Client: The site on this type II toxin-antitoxin RelE/ParE family toxin, from a Planctomycetaceae bacterium, mixes arginines, histidines and acidic residues with a small hydrophobic patch. How does a binder cover that patch while satisfying the polar groups around it?

The target is: MNVEFHHEATAEVRAAVAFYEAEQVGVGRDLWDEIQATLQRTELNPDGPERVRPKLHRASVRRFPYSVIYGIRGDALWVVAVAHHSRREGYWQSRV

The starting minibinder, 86 residues long, is: SNEFLELYEAGKLSREDIKEKIKKTKRWIKIVKKSIKQHKKDLKEVKEAEDKDKKKIKQLKDYLVEFRVDLKELKAELKELKAVLA

Here is the predicted structure of the unmutated complex.
């Protein structure tokens, strides 16, 4: 299954990784690794994570205060957002 | 993880590798503790708001459960790693 990112979700990943790497060397990579692990688990069981909209789910990133907001588009896992837990619920709705 | 310690016991990892894993595990504990603190703050703010968002309250409570499990697992791993070097 291919993984495709909305461009704002890509920007969120890049900003989050940069933030944690600036806090401590290596922590940005730790975040990236946990995001990739989240996507891999989601590909194996795409309907398991909590549904937040009719066609969208939310999967928690371990250890870090982020969740992946995603749906299925064709054969791809479509990542709509990499959402910090403090953000307003549903702020990413305009992306779909 | 148990896999990491299995490699050490098989002679495939050095004591320095264990020390690096300890450093990384301590780093993860620090991150998880900060995350728990932020979620508690957010939960308090949502509960004290005049317009209580029950969906957000449930989300924050669920996140706290997940992070507390992570913290417990990381602390247990740290204890095992330190015991190896003792």
């Amino acid at each position: 299954m291919n993984v495709e990112f909305h461009h704002e979700a890509t920007a969120e990943v890049r900003a989050a990784v940069a933030f944690y790497e600036a806090e401590q060397v290596g922590v940005g990579r730790d975040l990236w690794d946990e995001i990739q692990a989240t996507l891999q688990r989601t590909e194996l069981n795409p309907d398991g994570p909590e549904r937040v909209r009719p066609k969208l789910h939310r999967a928690s990133v371990r250890r870090f205060p982020y969740s992946v907001i995603y749906g299925i588009r064709g054969d791809a896992l479509w990542v709509v957002a990499v959402a910090h837990h403090s953000r307003r619920e549903g702020y990413w709705q305009s992306r779909v | 993880s148990n896999e990491f310690l299995e490699l050490y016991e098989a002679g495939k990892l050095s004591r320095e590798d264990i020390k690096e894993k300890i450093k990384k595990t301590k780093r993860w504990i620090k991150i998880v503790k900060k995350s728990i603190k932020q979620h508690k703050k957010d939960l308090k703010e949502v509960k004290e708001a005049e317009d209580k968002d029950k969906k957000k309250i449930k989300q924050l409570k669920d996140y706290l459960v997940e992070f507390r499990v992570d913290l417990k697992e990381l602390k247990a791993e740290l204890k095992e790693l330190k015991a190896v070097l003792a």

Consultant: It meets the site with its second and third helices. Nothing here is measured in a lab: structures and effects alike are computed. Each mutant is made from, and compared with, the best design so far, called the template.

Client: What does Glu73Val do, in the binder's helix 3?

Consultant: The mutant is predicted to bind much more weakly. Glu73 forms a salt bridge with target Arg62, which valine cannot supply. The mutant has no reliable placement, so its contacts are unknown.

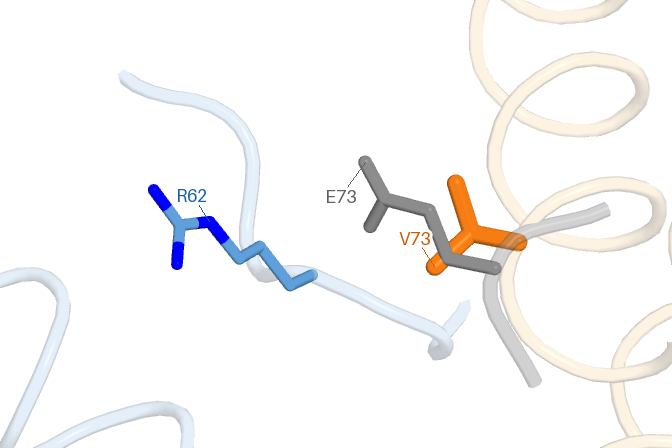
Glu73Val beside target Arg62, with the old side chain gray, the new one orange and target residues blue. In every panel, a dashed line is a polar contact in that particular model; a bond that most other predictions lack is treated as absent in the text.

Client: And Gln38Ser, in helix 2?

Consultant: The predicted effect is strongly negative. Gln38 only grazes target Ser86, and the serine mutant cannot be positioned with confidence. So slight a contact doesn't explain the loss.

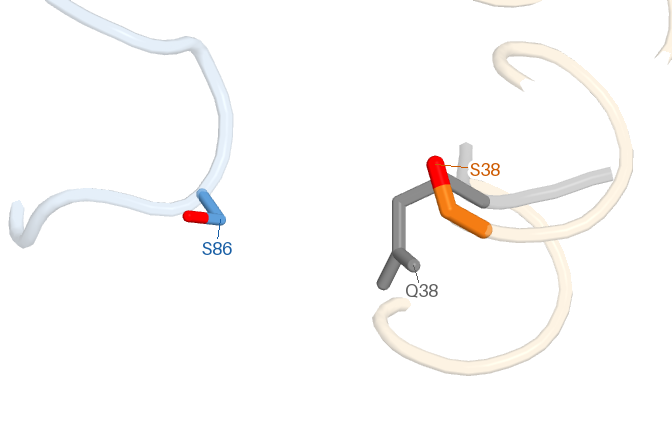
Gln38Ser near target Ser86.

Client: What about Phe67Tyr/Glu73Gln/Leu74Ile, all in helix 3?

Consultant: The modelled interface deteriorates. Tyr67 keeps phenylalanine's packing against target Arg63, Phe64 and His85, adding hydrogen bonds to that histidine and the Phe64 backbone. Ile74 rests more fully on target Arg63. However, Gln73 gives up the bridge to target Arg62, and binder Lys55 loses its bridge to target Glu89. No replacement can be blamed individually.

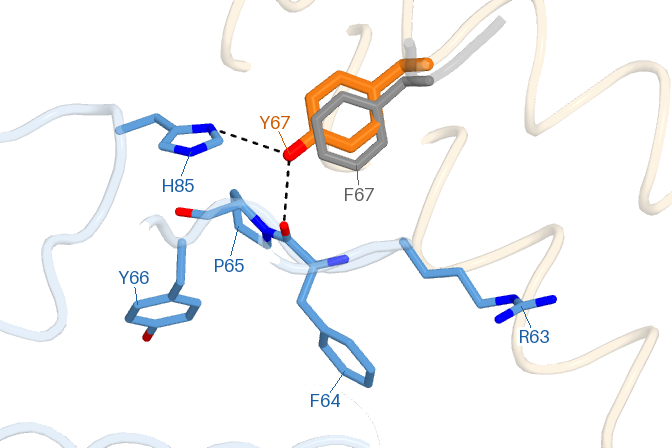
Phe67Tyr among target Arg63, Phe64, Pro65 and His85.

Client: And Phe67Trp alone?

Consultant: Predicted binding is far weaker, with no dependable pose. Phe67 sits among target Arg63, Phe64 and His85, where the larger indole may not fit.

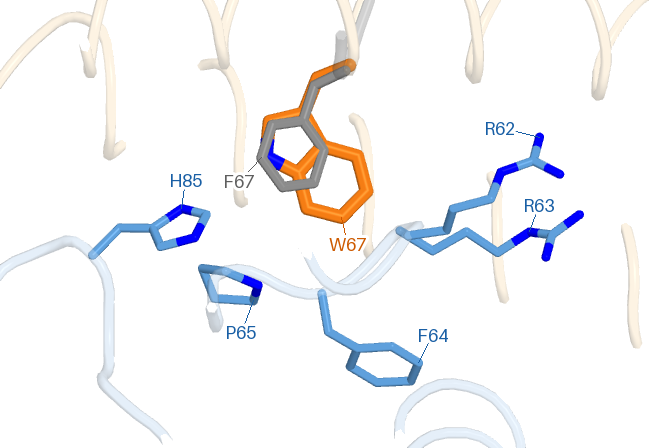
Phe67Trp laid onto the template's pose, with target Arg63, Phe64 and His85.

Client: What happens with Lys56Asp, in helix 3?

Consultant: It is predicted to bind more weakly. Lys56 hydrogen-bonds to the backbone of target His85 and Arg87. Aspartate instead reaches the backbone of target Glu89, bringing like charges together, and binder Lys55 loses its bridge to that glutamate. A new bridge from binder Lys58 to target Glu50 apparently doesn't compensate.

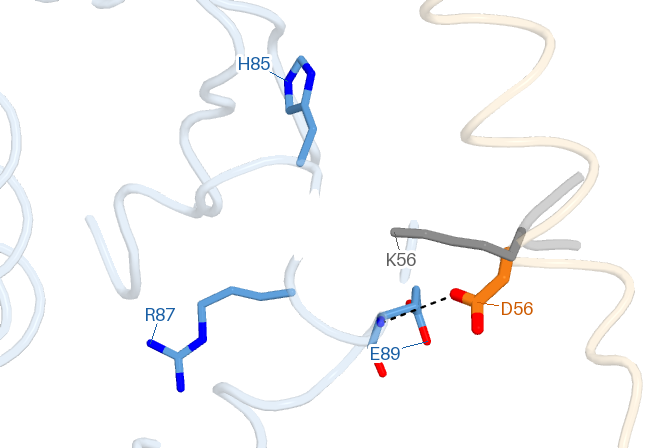
Lys56Asp with target His85, Arg87 and Glu89.

Client: How does Glu73Leu fare?

Consultant: The predicted effect is negative. Leucine makes no lasting target contact in place of the bridge to target Arg62. Taken with valine, this suggests that hydrophobic side chains suit the position poorly.

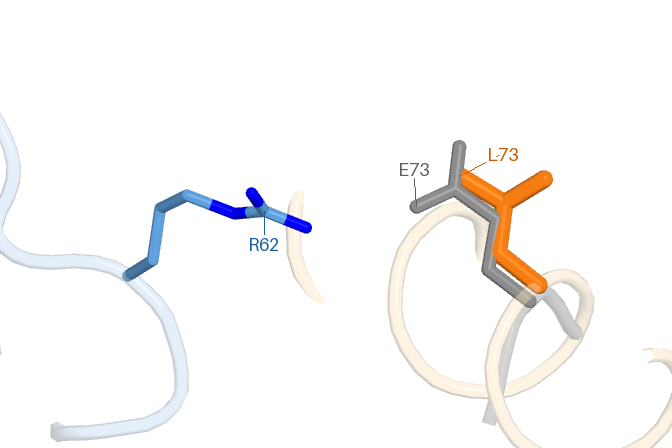
Glu73Leu beside target Arg62.

Client: And Asp70Ile, a helical turn away?

Consultant: Predicted binding is essentially unchanged, and the template stays. Asp70 bridges to target Arg62 and hydrogen-bonds to the Arg63 backbone, whereas isoleucine merely brushes both. Binder Ser35 gains packing on target Pro65 while other contacts lapse, so the tolerance has no clear explanation.

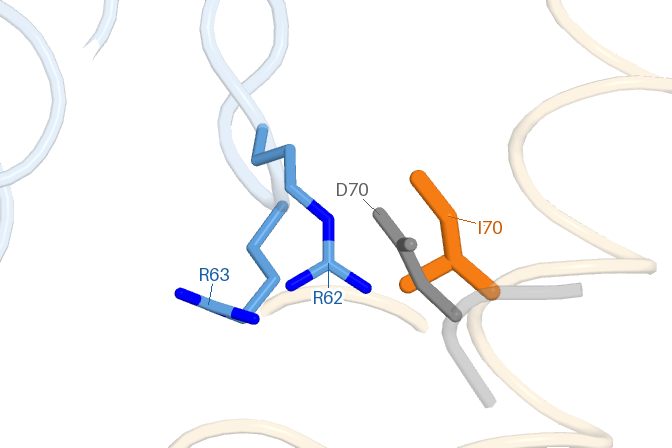
Asp70Ile with target Arg62 and Arg63.

Client: What about Trp28Glu/Ile31Thr, in helix 2?

Consultant: This mutant is predicted to bind more tightly and becomes the template. Where tryptophan lies against target Arg63, Glu28 forms a salt bridge, despite target Glu34 nearby. Thr31 keeps contact with target Phe64 but leaves Val27. The charge pair plausibly helps, though the replacements aren't tested separately.

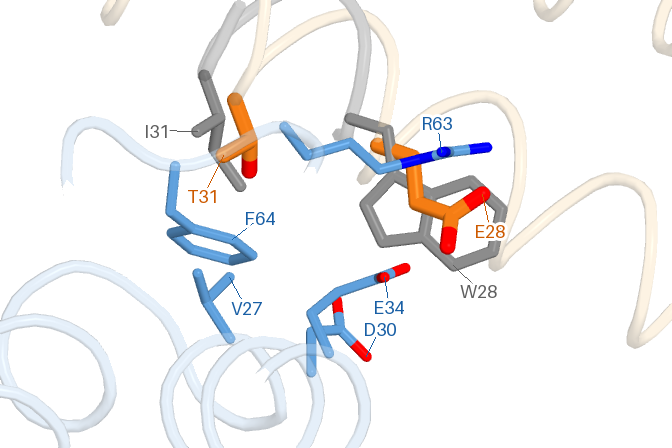
Trp28Glu/Ile31Thr with target Val27, Glu34, Arg63 and Phe64.

Client: And Glu66Phe, in helix 3?

Consultant: The modelled interface deteriorates sharply, leaving no trustworthy pose. Glu66 hydrogen-bonds to target Ser60; a phenyl ring cannot, and may also crowd this polar spot.

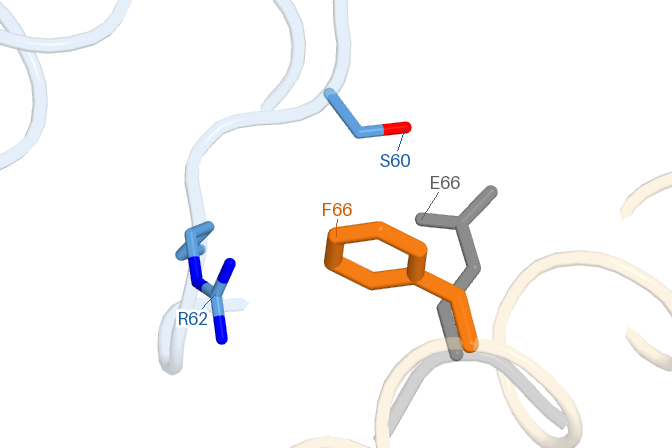
Glu66Phe laid onto the template's pose, with target Ser60 and Arg62.

Client: What does Tyr63Val do, on the same helix?

Consultant: It is predicted to bind more weakly. Valine still touches target His85 but lacks tyrosine's hydrogen bond to target Ser67, and binder Phe67 loses contact with that histidine. Tyrosine's reach and hydroxyl probably both matter.

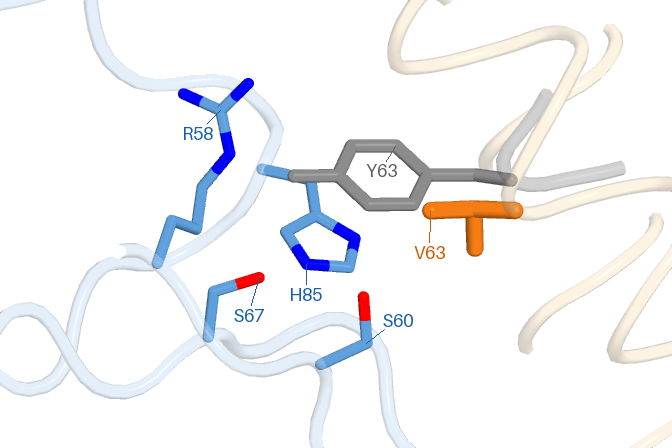
Tyr63Val with target Arg58, Ser67 and His85.

Client: And Arg27Lys, in helix 2?

Consultant: The predicted effect is strongly negative. Lysine preserves the salt bridge to target Asp30 but loses arginine's packing against target Gln24 and Val27. Charge alone seems insufficient; the broad guanidinium group may supply a fit that an amine cannot.

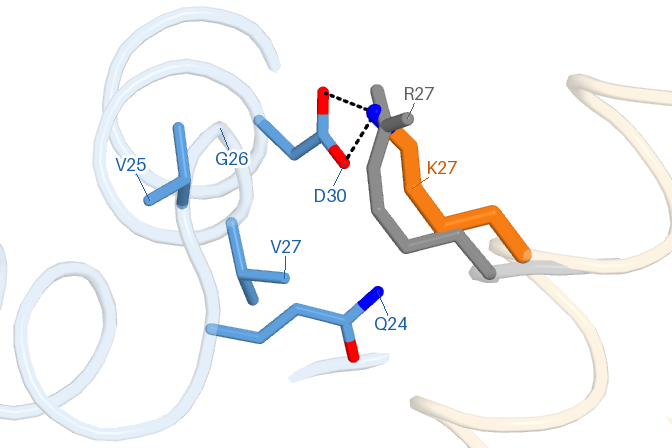
Arg27Lys with target Gln24, Val27 and Asp30.

Client: How about Ser35Asp, further along that helix?

Consultant: Binding is predicted to be much weaker, and the mutant's placement is uncertain. Ser35 hydrogen-bonds to the backbone of target Arg63. A larger, charged group that cannot donate a hydrogen bond probably fits badly there.

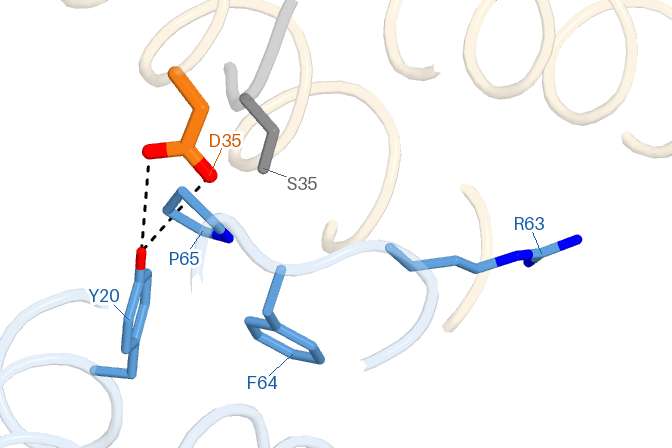
Ser35Asp with target Arg63, Phe64 and Pro65.

Client: And Lys30Gln, also in helix 2?

Consultant: The modelled interface improves, and Gln30 joins the template. Lysine only skims target Gln24, and glutamine has no persistent partner, so the contacts don't account for the gain.

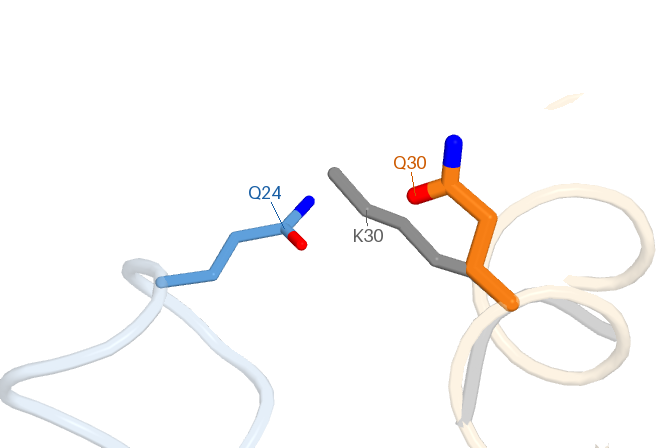
Lys30Gln near target Gln24.

Client: What of Thr31Gln/Phe67Val/Glu73Gln, spanning both helices?

Consultant: It is predicted to bind far more weakly, without a convincing pose. In the template, Thr31 and Phe67 both lie against target Arg63 and Phe64, while Glu73 bridges to target Arg62. Disturbing that shared packing is a plausible cause, but the effects can't be separated.

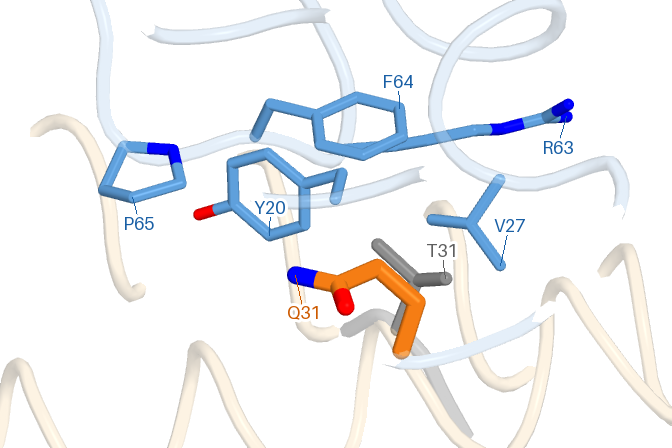
Thr31Gln with target Val27, Arg63 and Phe64.

Client: And Val65Lys, in helix 3?

Consultant: The predicted effect is neutral. Neither side chain keeps contact with the target, which probably explains it. Valine stays.

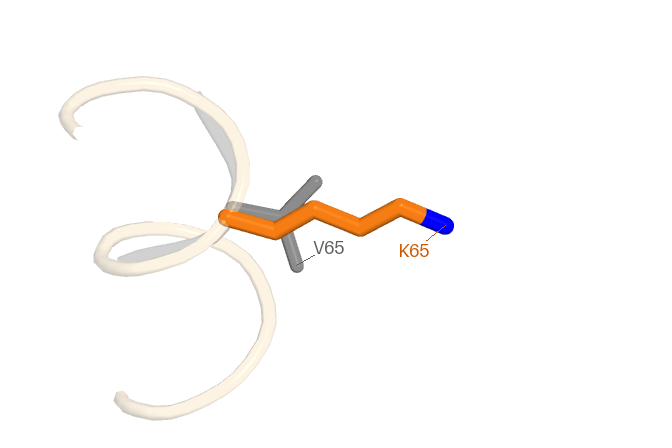
Val65Lys, with no target residue close enough to draw.

Client: What does Tyr63Asn do?

Consultant: The modelled interface deteriorates. Asparagine hydrogen-bonds to target His85, but tyrosine's packing there and its bond to target Ser67 disappear. As with Tyr63Val, binder Phe67 loses contact with the histidine, suggesting that the long aromatic side chain supports its neighbour.

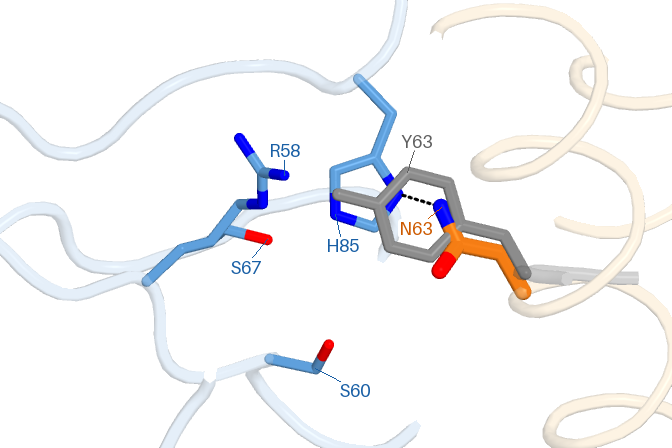
Tyr63Asn with target Ser60, Ser67 and His85.

Client: And His39Asp, in helix 2?

Consultant: The predicted effect is positive, so Asp39 is carried forward. It keeps histidine's packing and hydrogen bonding with target His85, while leaving Pro65. A carboxylate may be the better partner for that imidazole. Binder Gln38 gains packing on target His84, and binder Glu73 loses its bridge to target Arg62, so that bridge appears dispensable here.

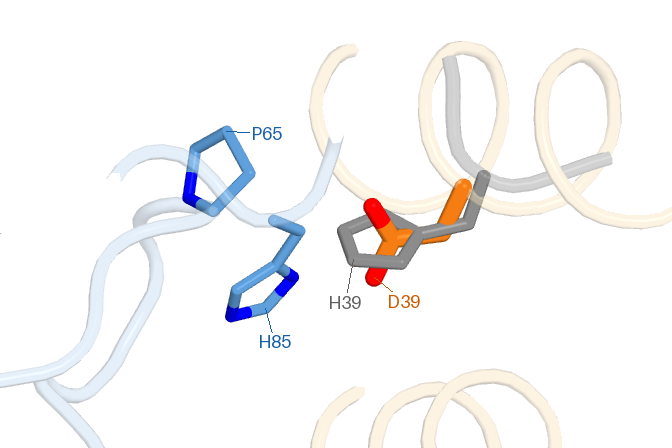
His39Asp with target Pro65 and His85.

Client: How does Thr31Ile/Gln38Asp/Asp39Tyr fare?

Consultant: It is predicted to bind much more weakly. Ile31 trades target Arg63 for Val27, Asp38 loses target His84, and Tyr39 rests on target Pro65 while still bonding to His85. The binder shifts, losing the packing of Glu28 and Val32 and the hydrogen bond of Ser35, all with target Arg63. That shift may be the cost, though which replacement drives it is unclear.

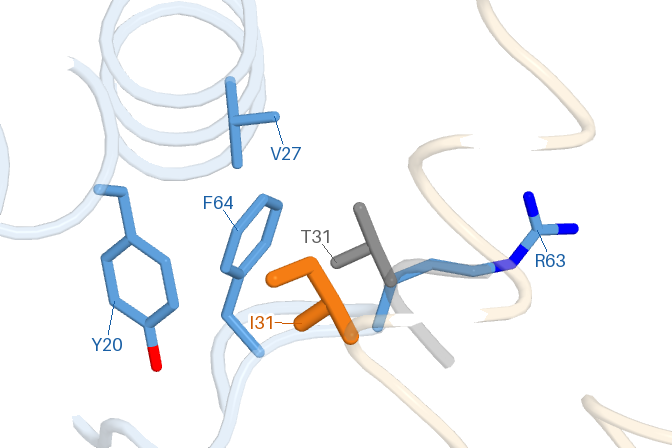
Thr31Ile with target Val27, Arg63 and Phe64.

Client: And Glu73Gln/Leu74Asp/Glu77Lys, in helix 3?

Consultant: This mutant is predicted to bind more tightly and becomes the template. Gln73 hydrogen-bonds to target Arg62, which the glutamate no longer engages. Asp74 turns leucine's packing on target Arg63 into a salt bridge, while position 77 has no steady contact before or after. The new polar pairings probably help, but credit belongs to the set.

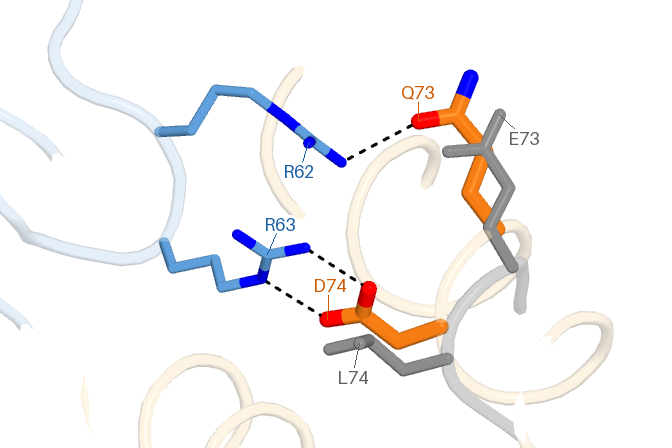
Glu73Gln/Leu74Asp with target Arg62 and Arg63.

Client: Which design is best overall?

Consultant: That one, carrying Trp28Glu/Lys30Gln/Ile31Thr/His39Asp/Glu73Gln/Leu74Asp/Glu77Lys. Its interface is modelled with confidence, and it is predicted to bind far more tightly than the starting design.

Its sequence is: SNEFLELYEAGKLSREDIKEKIKKTKREIQTVKKSIKQDKKDLKEVKEAEDKDKKKIKQLKDYLVEFRVDLKQDKAKLKELKAVLA

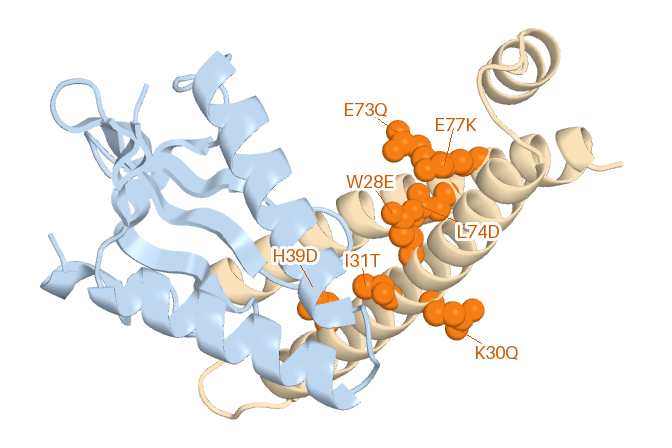
The final complex, with the target pale blue, the binder pale orange and side chains that differ from the start as orange spheres.

Client: So what does this target want from a binder?

Consultant: The predictions favor an aromatic centre surrounded by matched polar groups. Binder Phe67 covers target Arg63, Phe64, Pro65 and His85, while binder Tyr63 reaches target Ser67. Target Arg63 is enclosed by acids at binder positions 28 and 74, packing from Thr31 and Val32, and a backbone hydrogen bond from Ser35.

Around that centre, they favor binder Arg27 against target Val27 and Asp30, binder Asp39 at target His85, binder Lys56 on the adjoining loop backbone, and binder Glu66 at target Ser60. They also favor keeping binder Gln38 and a polar residue at 73, facing target Arg62. Binder positions 65 and 70 tolerate the replacements tried.

They argue against tryptophan at 67, short side chains at 63, hydrophobic residues at 66 or 73, aspartate at 35 or 56, and treating lysine as a stand-in for arginine at 27.